# Designing a nanobody against a thioredoxin-like protein

The target is a thioredoxin-like fold domain-containing protein from unclassified Paracoccaceae.

Target sequence: MRKLIQTTVTAVMIATAQASAAYELIMVEQQGCHYCERWKEEIGPIYPKTDVGMFAPIRMVDITNVDSTPEIAAAVVFTPTFIITDGERELTRMEGYMSEDFFWGVLEMILERETEFKATGR

Starting nanobody, numbered sequentially along the chain: QVQLQESGGGLVQAGGSLRLSCAASGNISSINRMGWYRQAPGKEREFVASISWIGSTNYADSVKGRFTISRDNAKNTVYLQMNSLKPEDTAVYYCAVRKSYRLVGDTDPDYWGQGTQVTVSS

Folding the sequences together gives this model.
């Protein structure tokens, strides 16, 4: 009597937890940039404590390193330039720094449009 | 100091409309986020809508599609157009001003108006 070898195919169910994209805010800066220093004084200390700052942590890139930064999709001609990435690619950018309230308003609008970010409704 | 003066409240039949106004005066930044909260009898105060200087809006789910917030920066005035009013919209409506950013865990407005009564009869 030939015993048939039963091959049990164990289906491995891969529970894919949807990993959140690792969003970043890249600030392209350079030495001697007056508006970069204003941003660092006015926004810098607060940014990591905010809901947008937790969602898209800041990363500084000197303008001389733009070509070696693969997330940055195009040349940078203004400093500061703020670039929102999903951790791999540039989604959009915001050139210049005008004021605190303008920075926060535009950044929130971009994140709500381009990402799954939801302001707390306030 | 910032002072907020609401107007436009009143009595209206269900299905009707009202337009609330809130004029801001004092040392207000024209870039701050302004909004509306409401408190019904026996309930906690709840968020209704907000708008930033640049026009970014947020709405509570219960009012989306019925209420529209707008802002006249030249007059430092925010408006709430309330359409398709329901008895459940009966409340004191408060104008409020908040910072343009949100610290994690901090959702409270910085300045409040005195409130205006909206009563929706069935």
């Amino acid at each position: 009597m030939r015993k048939l070898i039963q091959t049990t195919v164990t289906a491995v169910m891969i529970a894919t937890a949807q990993a959140s994209a690792a969003y970043e805010l890249i600030m392209v800066e350079q030495q001697g940039c007056h508006y970069c220093e204003r941003w660092k004084e006015e926004i810098g200390p607060i940014y990591p404590k905010t809901d947008v700052g937790m969602f898209a942590p800041i990363r500084m890139v000197d303008i001389t390193n733009v070509d070696s930064t693969p997330e940055i999709a195009a040349a940078v001609v203004f400093t500061p330039t703020f670039i929102i990435t999903d951790g791999e690619r540039e989604l959009t950018r915001m050139e210049g720094y005008m004021s605190e309230d303008f920075f926060w308003g535009v950044l929130e609008m971009i994140l709500e449009r381009e990402t799954e970010f939801k302001a707390t409704g306030r | 100091q910032v002072q907020l003066q609401e107007s436009g409240g009143g009595l209206v039949q269900a299905g009707g409309s009202l337009r609330l106004s809130c004029a801001a005066s004092g040392n207000i930044s024209s870039i701050n986020r302004m909004g509306w909260y409401r408190q019904a009898p026996g309930k906690e105060r709840e968020f209704v809508a907000s708008i930033s200087w640049i026009g970014s809006t947020n709405y509570a789910d219960s009012v989306k599609g019925r209420f529209t917030i707008s802002r006249d920066n030249a007059k430092n005035t925010v408006y709430l157009q309330m359409n398709s009013l329901k008895p459940e919209d009966t409340a004191v409506y408060y104008c409020a001003v908040r910072k343009s950013y949100r610290l994690v865990g901090d959702t409270d407005p910085d300045y409040w108006g005195q409130g205006t009564q909206v009563t929706v009869s069935s």

Every structure and binding outcome here is a computed prediction, not a measurement.

## Candidate 1

Problem: How would you describe the impact on binding of N to Y at position 58 in the binder's CDR2, with V to G at position 104 and D to N at position 108 in CDR3?

Solution: Strongly negative, by prediction. In the starting design, our baseline, binder V104 rests against target T50 and M54 and forms a backbone hydrogen bond with target K49. Binder N58 and D108 make little or no contact. The candidate cannot be placed reliably on the target. Glycine may remove packing and loosen the loop, though any of the substitutions could contribute. None is kept.

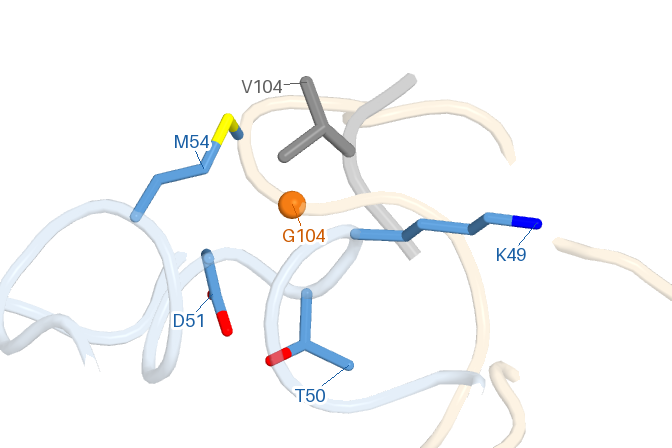
V to G at position 104, with the old side chain gray, the new residue orange, and target K49, T50, D51 and M54 blue. Here and below, any dashes link polar atoms that lie close in one sampled model; the discussion ignores those that don't recur across predictions.

## Candidate 2

Problem: Is binding better after R to W at position 33 in CDR1 and R to S at position 102 in CDR3, or not?

Solution: Not. It's predicted to be worse, so the baseline stays. Binder R33 forms a salt bridge with target E108, as binder R102 does with target D51. Neither replacement is charged, and the candidate's placement is uncertain. These acidic sites plausibly favor positive partners, but the two losses cannot be separated.

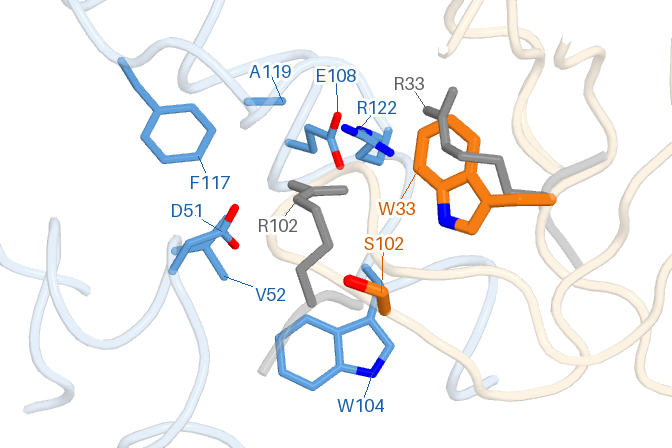
R to S at position 102 and R to W at position 33, overlaid on the baseline pose near target D51, W104 and E108.

## Candidate 3

Problem: Classify the effect on affinity of N to R at position 58 in CDR2, with L to R at position 103 and T to R at position 107 in CDR3: enhancing, neutral, or detrimental?

Solution: Highly detrimental in the model, and all are discarded. Binder L103 lies against target K49, while binder N58 and T107 graze target R122. No dependable complex emerges with the arginines. Each would add positive charge near a positive target residue, so repulsion is a reasonable inference.

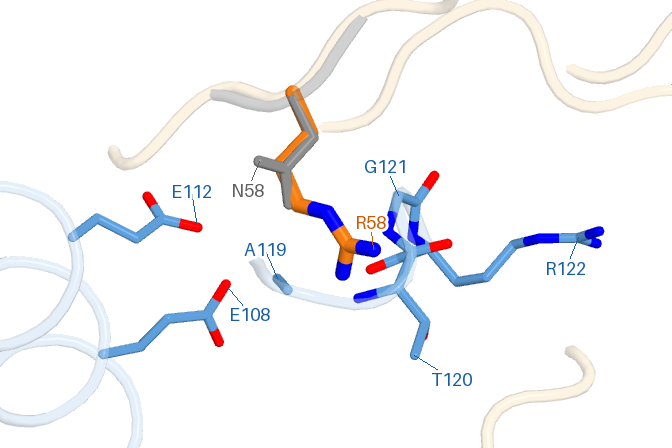
N to R at position 58, overlaid on the baseline pose near target E112, G121 and R122.

## Candidate 4

Problem: What impact do Y to R at position 101 and R to G at position 102, both in CDR3, have on binding?

Solution: A large negative one is predicted, and the baseline holds. Binder Y101 nestles against target I46, T50 and W104, and binder R102 holds target D51 through both backbone and side chain. The new contacts are unclear, but giving up an aromatic ring and a salt bridge together probably undermines this stretch of the loop.

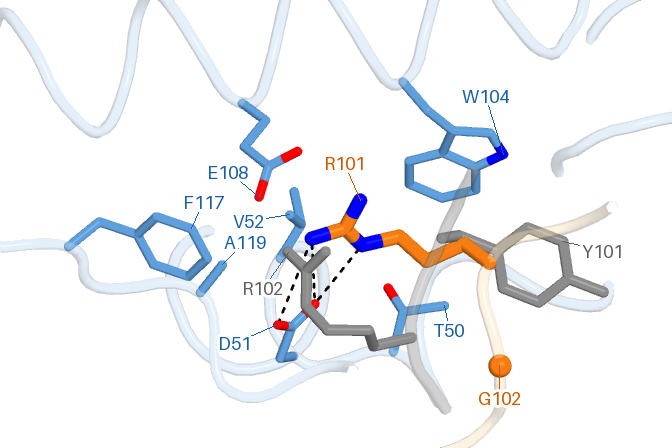
Y to R at position 101 and R to G at position 102, near target T50, D51 and W104.

## Candidate 5

Problem: Does binding improve after Y to L at position 101 and T to N at position 107, both in CDR3?

Solution: No. It's predicted to be far worse, and neither is kept. The model finds no convincing arrangement for this candidate. Since binder T107 only brushes target R122, suspicion falls on the loss of binder Y101. Leucine is hydrophobic, but may be a poor stand-in for a broad ring against target I46 and W104.

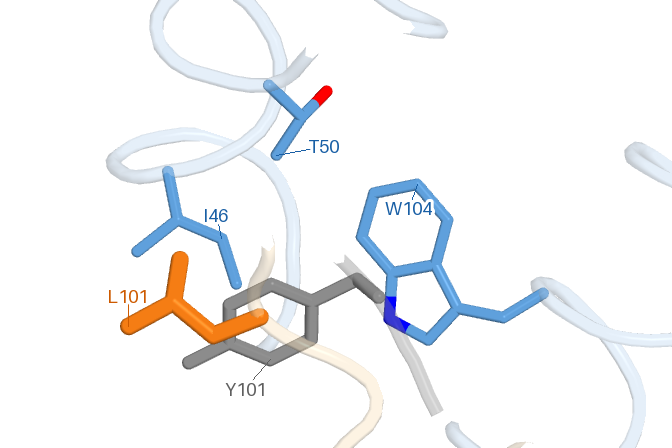
Y to L at position 101, near target I46, T50 and W104.

## Candidate 6

Problem: Are L to E at position 103 and V to Q at position 104, in CDR3, together enhancing, neutral, or detrimental to affinity?

Solution: Detrimental, by a wide computed margin, so the baseline stands. Binder L103 and V104 cover target K49, T50 and M54, and their polar replacements leave the binding mode unresolved. Glutamate could in principle pair with lysine, but the result suggests that this patch prefers nonpolar contact, perhaps along the lysine's hydrocarbon stem.

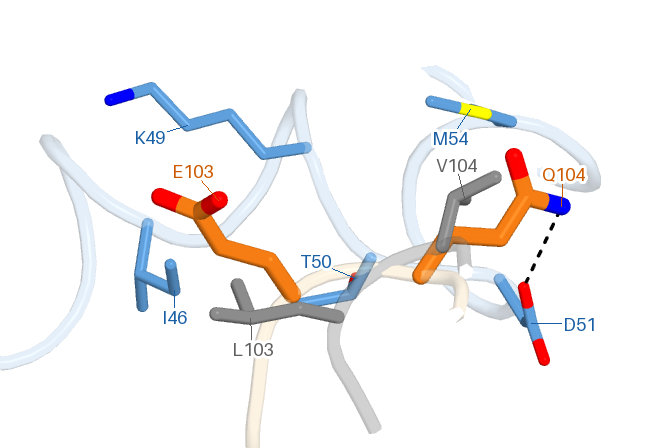
V to Q at position 104 and L to E at position 103, near target K49, T50 and M54.

## Candidate 7

Problem: How would you describe the impact on binding of S to K at position 56, in CDR2?

Solution: Sharply negative, the prediction says, and serine stays. Binder S56 only skims target E112, and lysine might seem a natural partner for that acid. Yet the candidate has no trustworthy fit. So light a contact does not explain so large a loss.

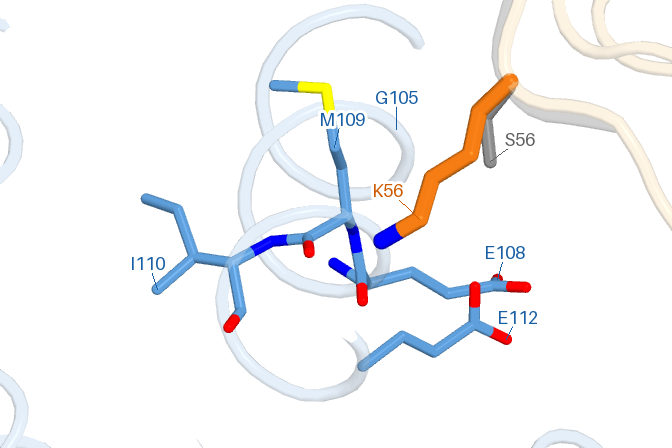
S to K at position 56, overlaid on the baseline pose near target E108, M109 and E112.

## Candidate 8

Problem: Is binding better after Y to S at position 101 in CDR3, or not?

Solution: Not. It's expected to be much worse, so tyrosine remains. Serine retains a hydroxyl but lacks the ring that spans target I46, T50 and W104, and the complex is no longer modelled reliably. This lone substitution shows that binder Y101 matters. Alongside the arginine and leucine candidates, it suggests a need for aromatic bulk.

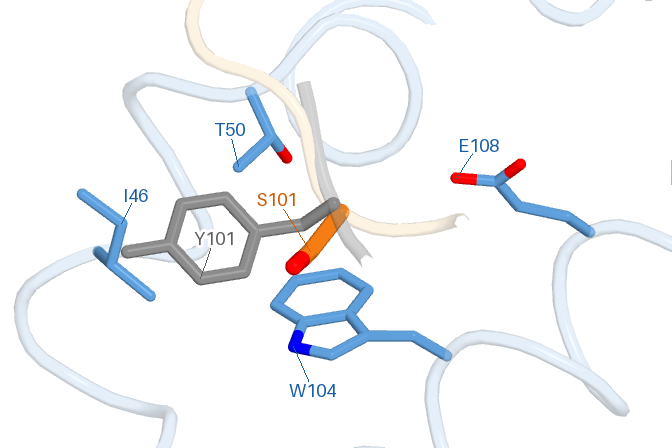
Y to S at position 101, near target I46, T50 and W104.

## Candidate 9

Problem: Classify the effect on affinity of I to G at position 31 in CDR1 and T to F at position 107 in CDR3: enhancing, neutral, or detrimental?

Solution: Severely detrimental, as modelled, and both are dropped. Binder I31 makes glancing contact with target D101, as binder T107 does with target R122. The candidate's orientation is uncertain, and those faint contacts offer little explanation. Glycine might loosen CDR1, or phenylalanine might crowd its surroundings.

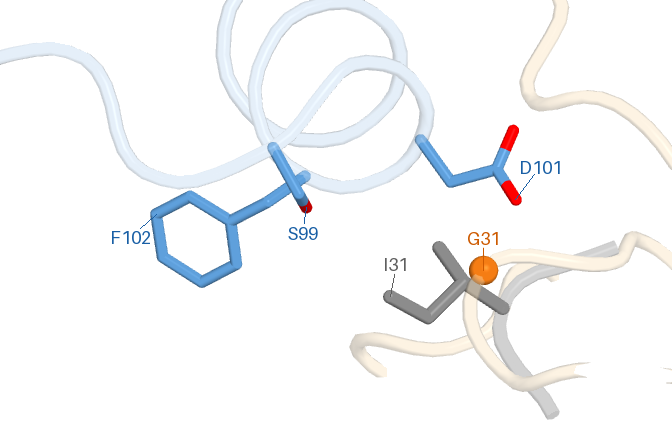
I to G at position 31, overlaid on the baseline pose near target S99, D101 and F102.

## Candidate 10

Problem: What is the impact on binding of I to F at position 31 and N to V at position 32, both in CDR1?

Solution: Positive, by prediction, and this becomes the baseline. Where binder I31 hardly reaches target D101, F31 settles against target D101, F102 and G105. Binder position 32 has no lasting contact before or after. The ring is the likelier contributor, since a glycine in a helix leaves room for a bulky partner, though the two substitutions are not tested apart.

Elsewhere, binder R33 gains a salt bridge to target E112, binder W53 a hydrogen bond to the target G105 backbone, and binder R102 a further backbone hydrogen bond to target D51. Binder S100 loses its bond to target D101, and binder Y101 its contact with target I46.

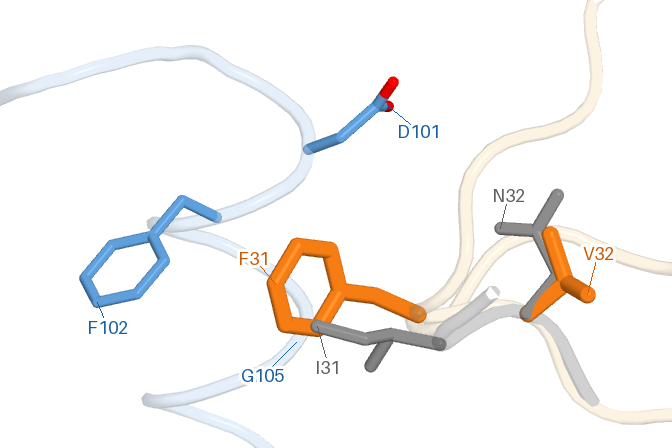
I to F at position 31 and N to V at position 32, with the old binder overlaid on the new pose near target D101, F102 and G105.

## Candidate 11

Problem: Is binding better after S to N at position 52 in CDR2, or not?

Solution: Better, yes, in the model, and N52 joins the baseline. Binder S52 only grazes target E108 and E112, whereas asparagine hydrogen-bonds to both and leans against E108. Its longer reach and amide donor probably suit these glutamates, which sit a helical turn apart. Binder Y101 also regains target I46, while binder R102 leaves target T120.

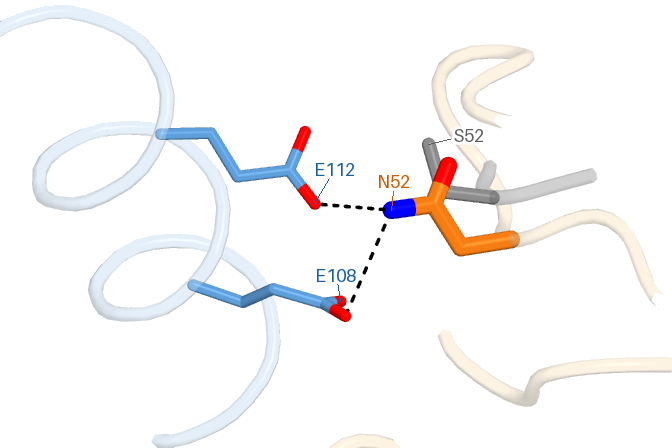
S to N at position 52, near target E108 and E112.

## Candidate 12

Problem: Are N to Q at position 58 in CDR2 and L to Y at position 103 in CDR3 together enhancing, neutral, or detrimental?

Solution: Detrimental to predicted affinity, so neither carries forward. Binder N58 hydrogen-bonds to the target G121 backbone, while Q58 instead rests on target R122. Binder Y103 keeps leucine's contact with target K49 and adds target I46. Packing grows elsewhere too, but binder R98 loses a hydrogen bond to the target R122 backbone, and the binder R102 backbone loses one to target D51. The added packing may not repay the lost bonds.

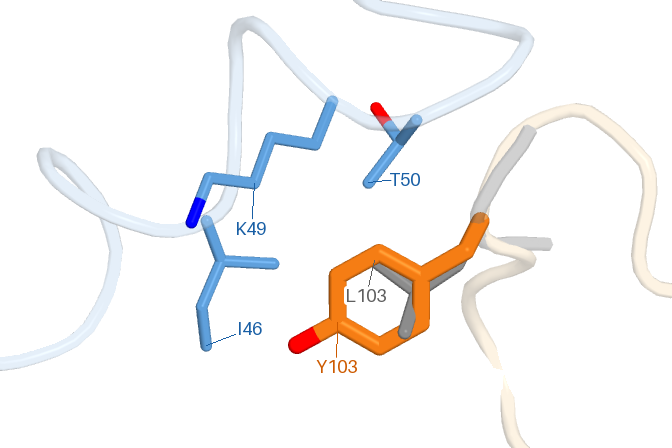
L to Y at position 103, near target I46, K49 and T50.

## Candidate 13

Problem: How would you describe the impact on binding of N to P at position 52 in CDR2 and S to G at position 100 in CDR3?

Solution: Negligible, by prediction, and the baseline is retained. Proline gives up binder N52's hydrogen bonds to target E108 and E112, while binder position 100 stays in marginal contact. Binder W53 trades its bond to target G105 for packing against target F102 and V106, and binder R102 closes on target D51, though CDR1 sheds some contact. Gains and losses may cancel, so the asparagine's bonds appear replaceable.

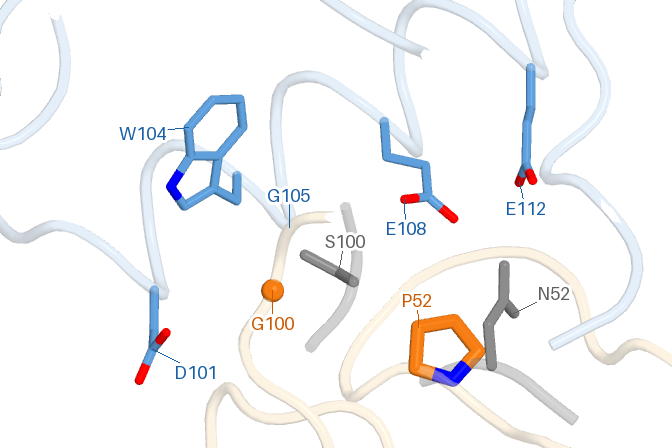
S to G at position 100 and N to P at position 52, near target D101, W104, E108 and E112.

## Candidate 14

Problem: Does binding improve after S to V at position 29, in CDR1?

Solution: No. It's computed to be worse, so serine stays. Binder S29 sits against target D101 and hydrogen-bonds to it. Valine has no hydroxyl to offer the carboxylate and makes no persistent contact, which probably accounts for the decline. The salt bridge from binder R33 to target E108 also disappears.

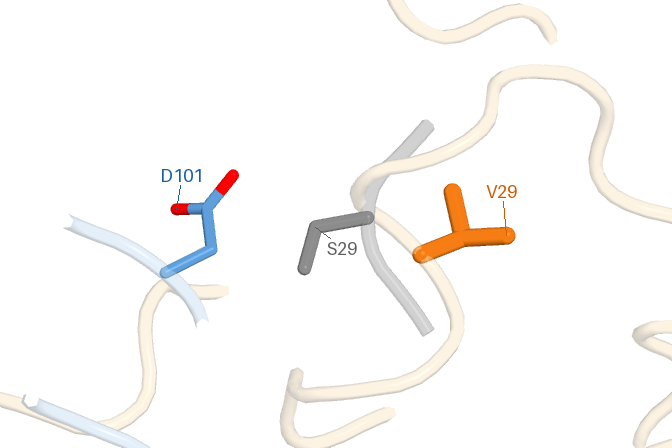
S to V at position 29, near target D101.

## Candidate 15

Problem: Classify the effect on affinity of S to T at position 50 and T to A at position 57 in CDR2, with R to L at position 98 in CDR3: enhancing, neutral, or detrimental?

Solution: Greatly enhancing, as predicted, and all enter the baseline. Binder S50 and R98 each give up a hydrogen bond to the target R122 backbone. Binder T50 now lies against R122, while L98 has no stable target contact, nor does position 57 in either form.

Elsewhere, binder S100 recovers its bond to target D101. Binder R102 exchanges a backbone hydrogen bond to target D51 for packing and a salt bridge, and binder R33 loses its bridge to target E108. Removing positive charge near target R122 may help CDR3 settle, but no single substitution can take the credit.

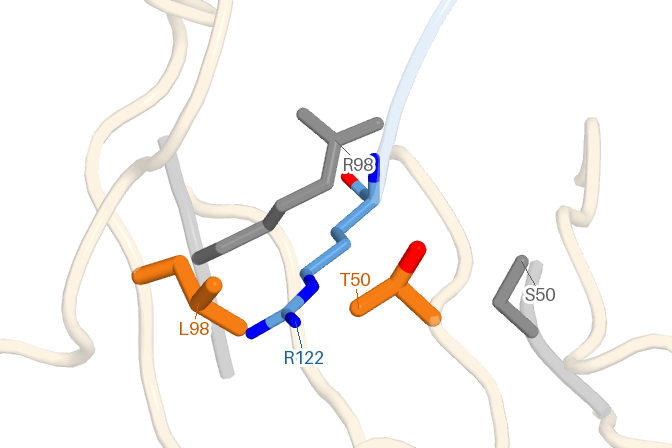
S to T at position 50 and R to L at position 98, near target R122.

## What this target wants from a binder

Candidate 15 is the best design overall, with a confidently modelled interface and far better predicted binding than the start. It carries F31, V32, T50, N52, A57 and L98.

Final sequence: QVQLQESGGGLVQAGGSLRLSCAASGNISSFVRMGWYRQAPGKEREFVATINWIGSANYADSVKGRFTISRDNAKNTVYLQMNSLKPEDTAVYYCAVLKSYRLVGDTDPDYWGQGTQVTVSS

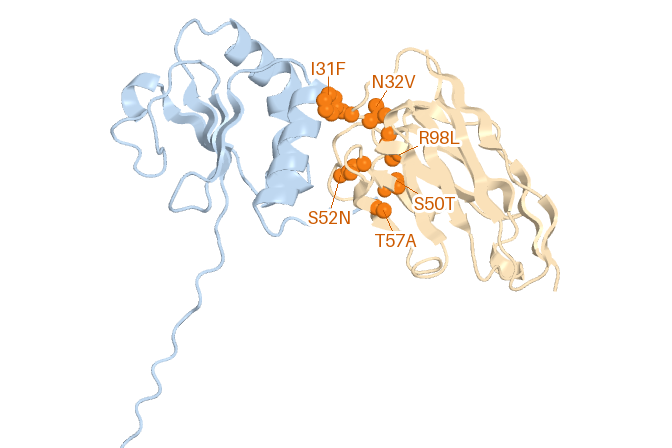
The final complex, with the target pale blue, the binder pale orange, and side chains that differ from the start as orange spheres.

In CDR3, the predictions favor an aromatic Y101 against target I46, T50 and W104. Beside it, they favor a positive R102, which finishes with salt bridges to target D51 and E108, and nonpolar L103 and V104 over target K49, T50 and M54. Backbone hydrogen bonds to target K49 and D51 secure this stretch.

Along the target helix from D101 to E112, they favor a small hydrogen-bonding side chain at binder position 29 and, probably, an aromatic ring at 31. Binder N52 helps beside target E108 and E112, although proline is tolerated when paired with glycine at binder position 100. In the final model, binder W53 and I54 cover target M109, and binder S56 bonds to target E112.

At the target's tail, binder F47 and T50 rest against R122, binder D106 pairs with its charge, and binder R33 and N58 bond to the tail's backbone. The predictions seem to favor less positive charge at binder positions 58, 98 and 107, though that evidence comes from combined substitutions.

They most directly disfavor losing the ring at binder position 101, lysine at 56 and valine at 29. Less directly, they argue against glycine at 31 or 104, charged or polar replacements at 103 and 104, and removing the arginines at 33 and 102.